A leucine juts out from a low patch of alanines on one helix of an ester cyclase from an Acidobacteriota bacterium. That helix forms most of the site for a 68-residue minibinder with three helices.

Target sequence: MTRELIIQGLAEHQAGFLARSPEALTATHAPNGTFESPAHGLVTGRPAILEVYQYWYKAFPDFSLHWGSAVIEAPRAAVFWKFEGTTTGPFFGEVRPGTPIRMSGAAEYTFGDEGILSVRHIFDFSAVLVSAGVLKIKPA

Starting binder: SEAARRSLQAAEDELEEFRASSSDDGEKLVEILLKIALYKIAIKYLEEEAAQGGNFPKANAGLAHVNN

This is the structural model for those sequences.
Amino acid sequence: MTRELIIQGLAEHQAGFLARSPEALTATHAPNGTFESPAHGLVTGRPAILEVYQYWYKAFPDFSLHWGSAVIEAPRAAVFWKFEGTTTGPFFGEVRPGTPIRMSGAAEYTFGDEGILSVRHIFDFSAVLVSAGVLKIKPA
Amino acid sequence: SEAARRSLQAAEDELEEFRASSSDDGEKLVEILLKIALYKIAIKYLEEEAAQGGNFPKANAGLAHVNN
Repeated sequence: MTRELIIQGLAEHQAGFLARSPEALTATHAPNGTFESPAHGLVTGRPAILEVYQYWYKAFPDFSLHWGSAVIEAPRAAVFWKFEGTTTGPFFGEVRPGTPIRMSGAAEYTFGDEGILSVRHIFDFSAVLVSAGVLKIKPA
Repeated sequence: SEAARRSLQAAEDELEEFRASSSDDGEKLVEILLKIALYKIAIKYLEEEAAQGGNFPKANAGLAHVNN
């Protein structure tokens, strides 16, 4: 995998988010690729990965991501991202609807000839659940 | 559609020109590759939705990001 091919793979994946297309996002993953995050744990294969993207877009139909420049060491890449969205559908529980959610995170990718072999997202999932009204912090 | 195919071809020509220039402007490369990827998504949805006889909400969403 060359640096340019990794830049192309990242661009294709990011285009899927801009198009708001779980199907286009899923197509950038290798057929037996893995997706890992604090929200879903380890998920394997395109059918399961498609369900992850569908879940997030149902919960936050307006969500958007903003990415910083990628750190690339072929065949791997890492990007930092910022998420914005409004609570709309269920999100690991009943949400407080109409709530603006902002969070930051990072994604680590490994690319192969058939697409993204693995992606691992890191973000503060508990903070998102508190902000969305799904999880409550004990009073002091 | 013919307009989406012309736009894709223009973006692919832009990539060829970028490569011929031997530029190391990484931000420009990302911009060009993102544009190409978005047009390909839009064309795929237009073809799928035309085959199904439906409206084109997915294709329109893809095009919104490259046409503004």

None of these binders was made or tested, so every structure and outcome is a prediction. In the starting model, the binder's second helix lies along the target from Ile7, past that leucine, Leu18, to Ala24. Each mutant is built on the running best and compared with it.

What happens with A61L, which enlarges an alanine in the binder's third helix that only grazes target Leu18 and Ala19?

Prediction: The mutant ranks worse. Leucine makes no more contact than alanine did, while binder Lys58 loses its salt bridge to target Glu23 and binder His65 stops resting against Leu18. The extra bulk may nudge the third helix out of place.

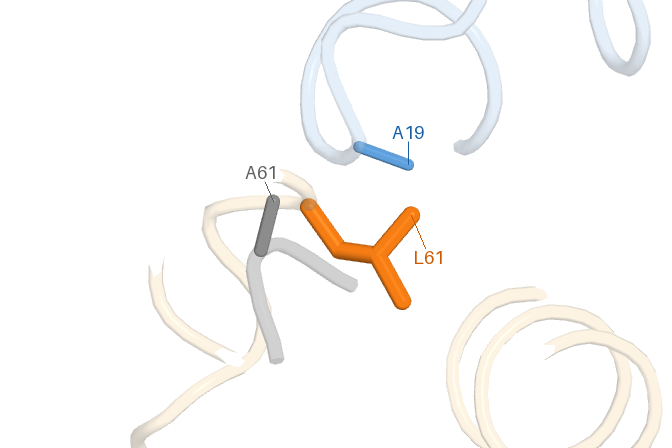
A61L beside target Ala19, with the old side chain in gray, the new one in orange and the target in blue. Only one of the repeated predictions is pictured each time, with dashes for its possible hydrogen bonds; only those that persist from model to model count as bonds in the text.

How does A37I fare, putting a branched side chain on the second helix where alanine meets target Glu12?

Prediction: It is a large predicted loss, and the binder cannot be placed reliably. The helices probably approach too closely here to admit isoleucine.

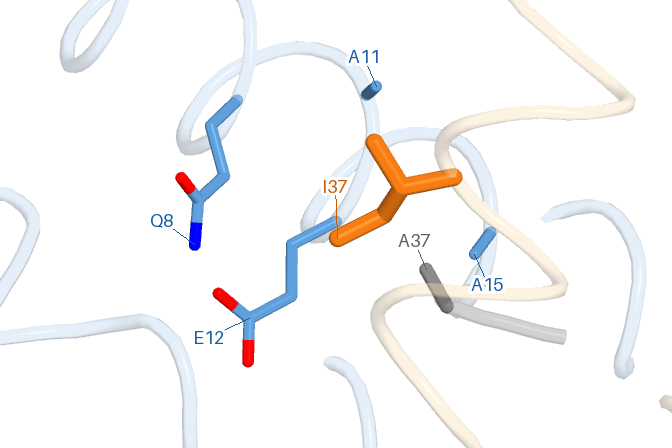
A37I with target Gln8, Ala11, Glu12 and Ala15.

One turn along, binder Ile41 nestles among target Ala15, Ala19 and Ala24. What does I41M do?

Prediction: The calculation strongly disfavors it and yields no dependable model of the complex. Methionine is also hydrophobic, but its long, flexible chain may fit this shallow patch less well than compact isoleucine.

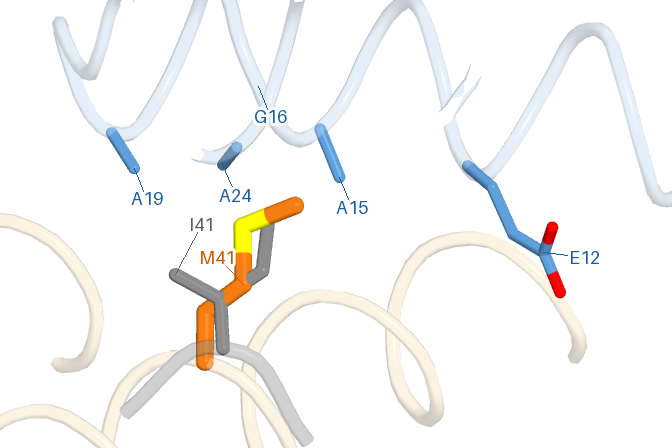
I41M with target Glu12, Ala15, Gly16, Ala19 and Ala24.

And L34M, where the second-helix leucine touches target Ala11, Gln14, Ala15 and Leu18?

Prediction: The mutation is predicted to be tolerated, ranking about the same, and is not carried forward. Methionine reaches the same target residues, so it appears to supply a comparable hydrophobic surface.

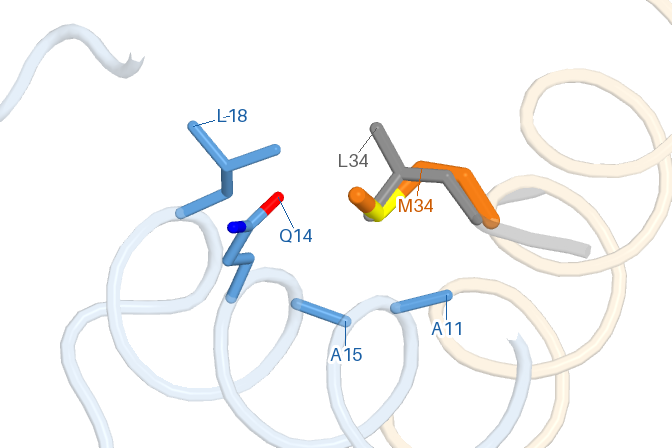
L34M with target Ala11, Gln14, Ala15 and Leu18.

Near the start of the second helix, binder Leu29 leans on target Ile7. What comes of swapping in its isomer with L29I?

Prediction: This ranks worse, and the binder's position becomes uncertain. Size and greasiness hardly change, which suggests that branching next to the backbone suits the contact or the helix less well.

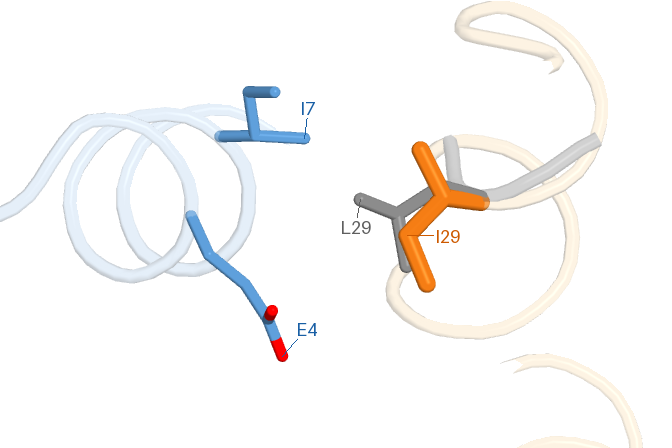
L29I laid onto the earlier pose, near target Glu4 and Ile7.

Arg19, on the binder's first helix, forms a salt bridge with target Glu4. How does the small, polar replacement R19S perform?

Prediction: It is predicted to be very damaging, with no trustworthy arrangement of the two proteins. Serine has neither arginine's reach nor its positive charge, so loss of the salt bridge is the likely cause.

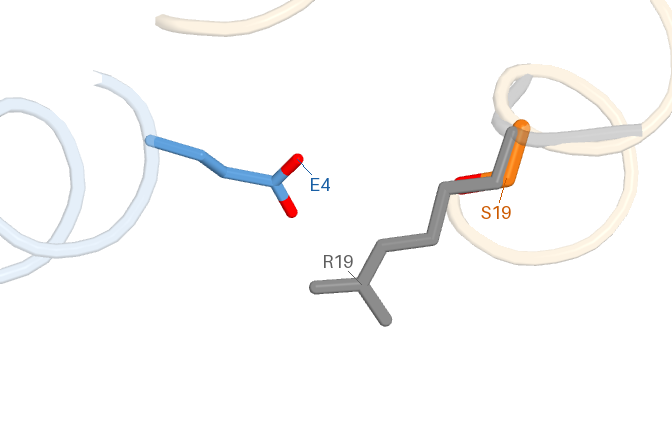
R19S laid onto the earlier pose, near target Glu4.

What about R19Y, which offers the same target glutamate a large side chain with a hydroxyl group?

Prediction: The mutant ranks far worse, and its placement is unresolved. Since both a small and a large neutral residue fare badly, charge probably matters more here than bulk.

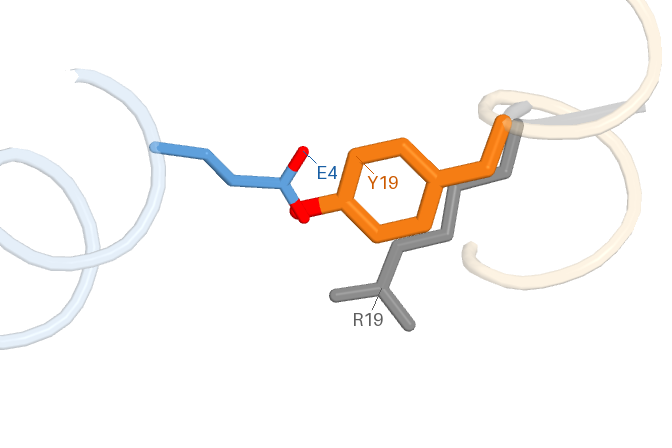
R19Y overlaid on the earlier pose, with target Glu4.

Back at binder Ile41, over target Ala15, Ala19 and Ala24, what is the effect of I41T?

Prediction: It is predicted to destabilize the complex greatly, leaving no reliable contacts to inspect. Threonine keeps isoleucine's branching but is smaller and more polar, and presumably covers the alanines poorly.

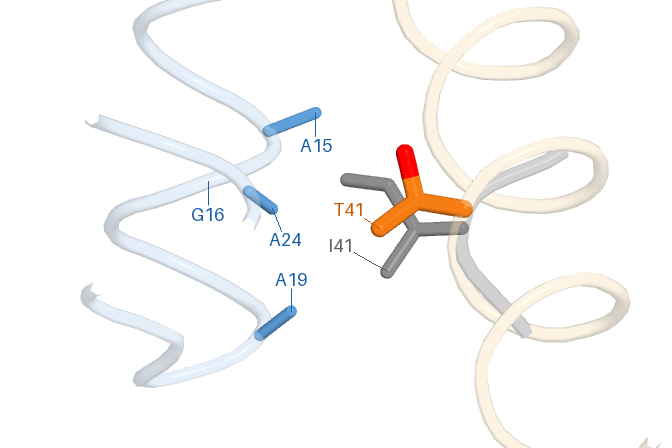
I41T laid onto the earlier pose, with target Ala15, Gly16, Ala19 and Ala24.

How does I41N do, presenting an amide to those same alanines?

Prediction: This is another large predicted loss without a convincing docked model. Alanine's methyl group offers an amide no hydrogen bonds. Together, the mutants at this position suggest that both shape and hydrophobicity count.

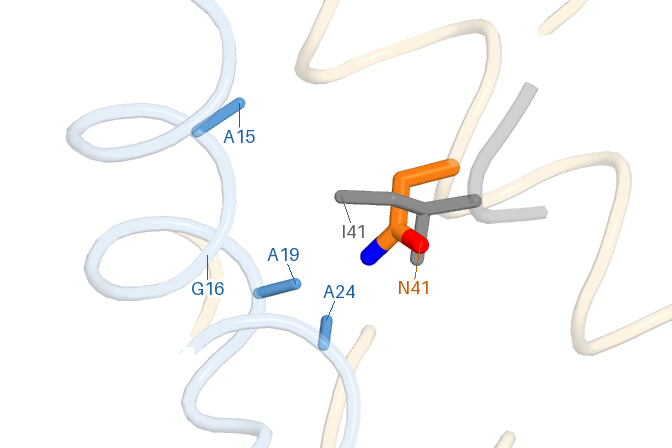
I41N with target Ala15, Gly16, Ala19 and Ala24.

Binder Leu38, midway along the second helix, lies against target Ala15 and Leu18. What follows from L38E?

Prediction: It is heavily disfavored, and the calculation cannot settle where the binder sits. Burying a negative charge against nonpolar side chains would probably strip it of water with little in return.

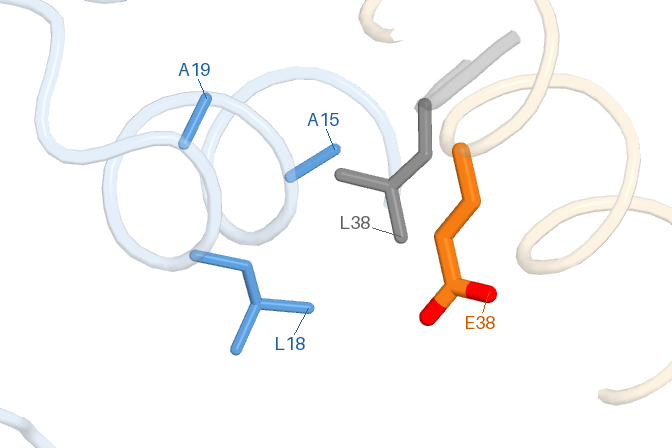
L38E with target Ala15, Leu18 and Ala19.

Binder Gly26, early in the second helix, has no consistent contact with the target. What does G26E bring?

Prediction: It brings a large predicted gain and becomes the running best. Glu26 forms a salt bridge with target Arg3 and lies against both Arg3 and Ile7, although binder Tyr45 loses its hydrogen bond and packing with target Ser21. The new charge pair plausibly anchors this end of the interface, and glutamate also suits a helix better than glycine does.

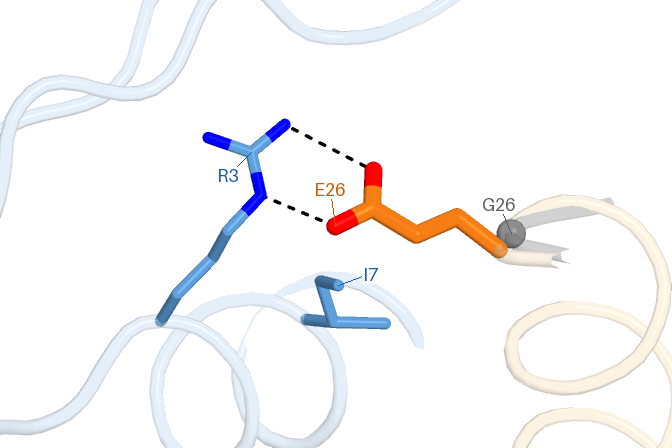
G26E with target Arg3 and Ile7.

With Glu26 in place, how does L34W fare, setting a bulky ring where leucine meets target Ala11, Gln14, Ala15 and Leu18?

Prediction: It ranks far below the running best, and no credible binding geometry emerges. Tryptophan is probably too large for the space between the helices.

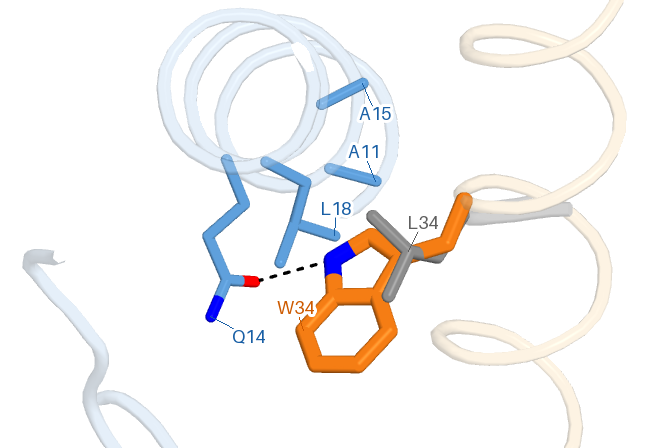
L34W with target Ala11, Gln14, Ala15 and Leu18.

What if the same leucine keeps its size but changes shape, through L34I?

Prediction: The ranking is essentially unchanged, so leucine stays. Ile34 retains only the contact with target Ala11, while binder Leu38 picks up target Ala19. That neighboring contact may offset what is lost.

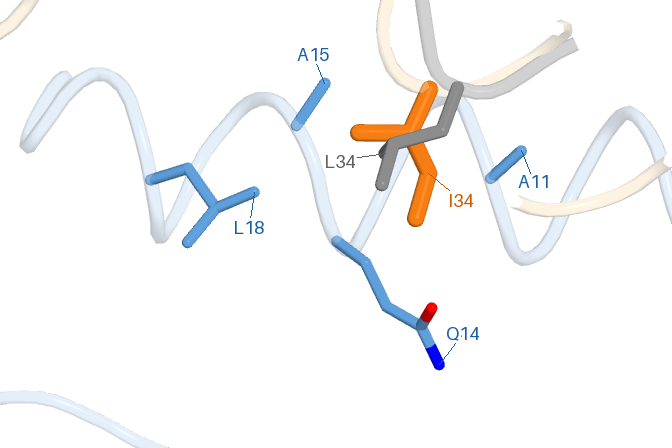
L34I with target Ala11, Gln14, Ala15 and Leu18.

And L34D, which puts a short, acidic side chain on that stretch from target Ala11 to Leu18?

Prediction: The mutation is predicted to be severely damaging, and the modelled complex is too uncertain to read. Aspartate likely gives up hydrophobic contact while placing an unpaired charge in the middle of the interface.

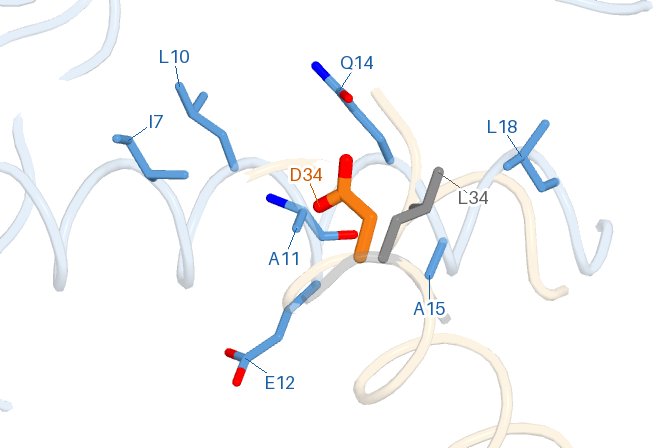
L34D laid onto the earlier pose, with target residues including Ala11, Gln14, Ala15 and Leu18.

Binder Ala37 still sits against target Glu12. What does an aromatic ring do there, in A37Y?

Prediction: The mutant ranks far worse. Tyr37 hydrogen-bonds to target Glu4 and touches Ile7 and Gln8, but the binder shifts. Its Val30 now meets target Ile7 and Ile72, and its Leu34 also reaches Ile7. Meanwhile, binder Arg19 loses its salt bridge to Glu4, and binder Glu26 no longer lies against Arg3 and Ile7. As with isoleucine, there seems to be too little room, and the new contacts apparently fail to repay those displaced.

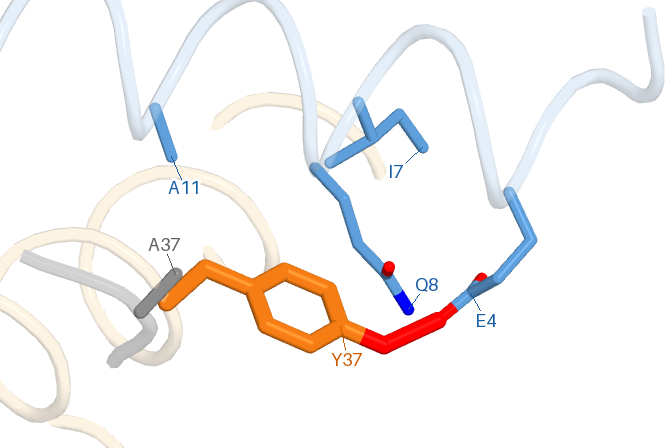
A37Y with target Glu4, Ile7, Gln8 and Ala11, the old binder laid onto the new pose.

On the third helix, binder Gly62 makes no lasting contact with the target. What is the result of G62V?

Prediction: It is predicted to be advantageous and joins G26E in the running best. Val62 settles against target Ala19, the binder shifts, and its Tyr45 regains the hydrogen bond to target Ser21. Valine probably fills a gap beside the alanine that glycine leaves open.

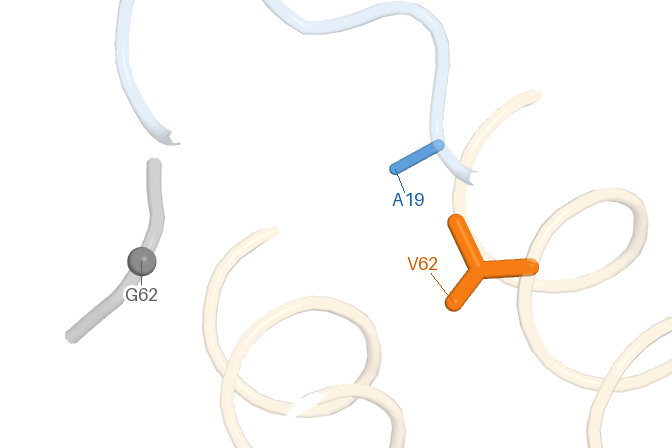
G62V with target Ala19, the old binder laid onto the new pose.

A turn further along, binder His65 rests against target Leu18 and hydrogen-bonds to its backbone. How does H65V compare?

Prediction: It ranks better and becomes the running best. Val65 only brushes Leu18, and its side chain cannot make the hydrogen bond, so the local contacts do not explain the gain. Elsewhere, binder Tyr45 gains packing against target Ser21 and a hydrogen bond to target Glu23. The smaller residue may let this end of the binder seat more closely.

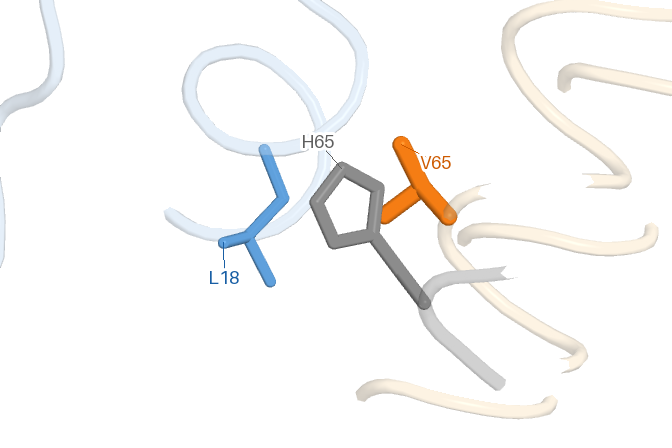
H65V with target Leu18.

The best design overall is G26E+G62V+H65V, which ranks far above the start and has a confidently predicted interface.

Final binder: SEAARRSLQAAEDELEEFRASSSDDEEKLVEILLKIALYKIAIKYLEEEAAQGGNFPKANAVLAVVNN

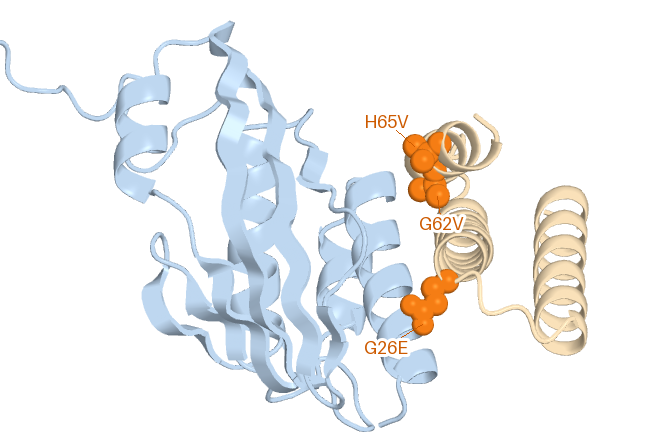
The final complex, with the target in pale blue, the binder in pale orange and the side chains that differ from the start as orange spheres.

Against this target, the predictions favor a closely fitted hydrophobic stripe with polar contacts at its ends. Binder Leu29 and Leu33 cover target Ile7, while binder Leu34, Leu38 and Ile41 cover the alanine-rich surface around target Leu18. Position 34 accepts leucine, methionine or isoleucine, whereas position 29 prefers leucine to isoleucine, and position 41 prefers isoleucine to every alternative tried. Position 37 does best as a small alanine.

At one end, the calculation favors complementary charges, with binder Arg19 facing target Glu4 and binder Glu26 facing target Arg3. At the other, it favors valines at binder positions 62 and 65, with Tyr45 hydrogen-bonding to target Ser21 and Glu23. It disfavors polar or charged side chains in the stripe, neutral replacements for Arg19, tryptophan at 34, and extra bulk at 37 or 61.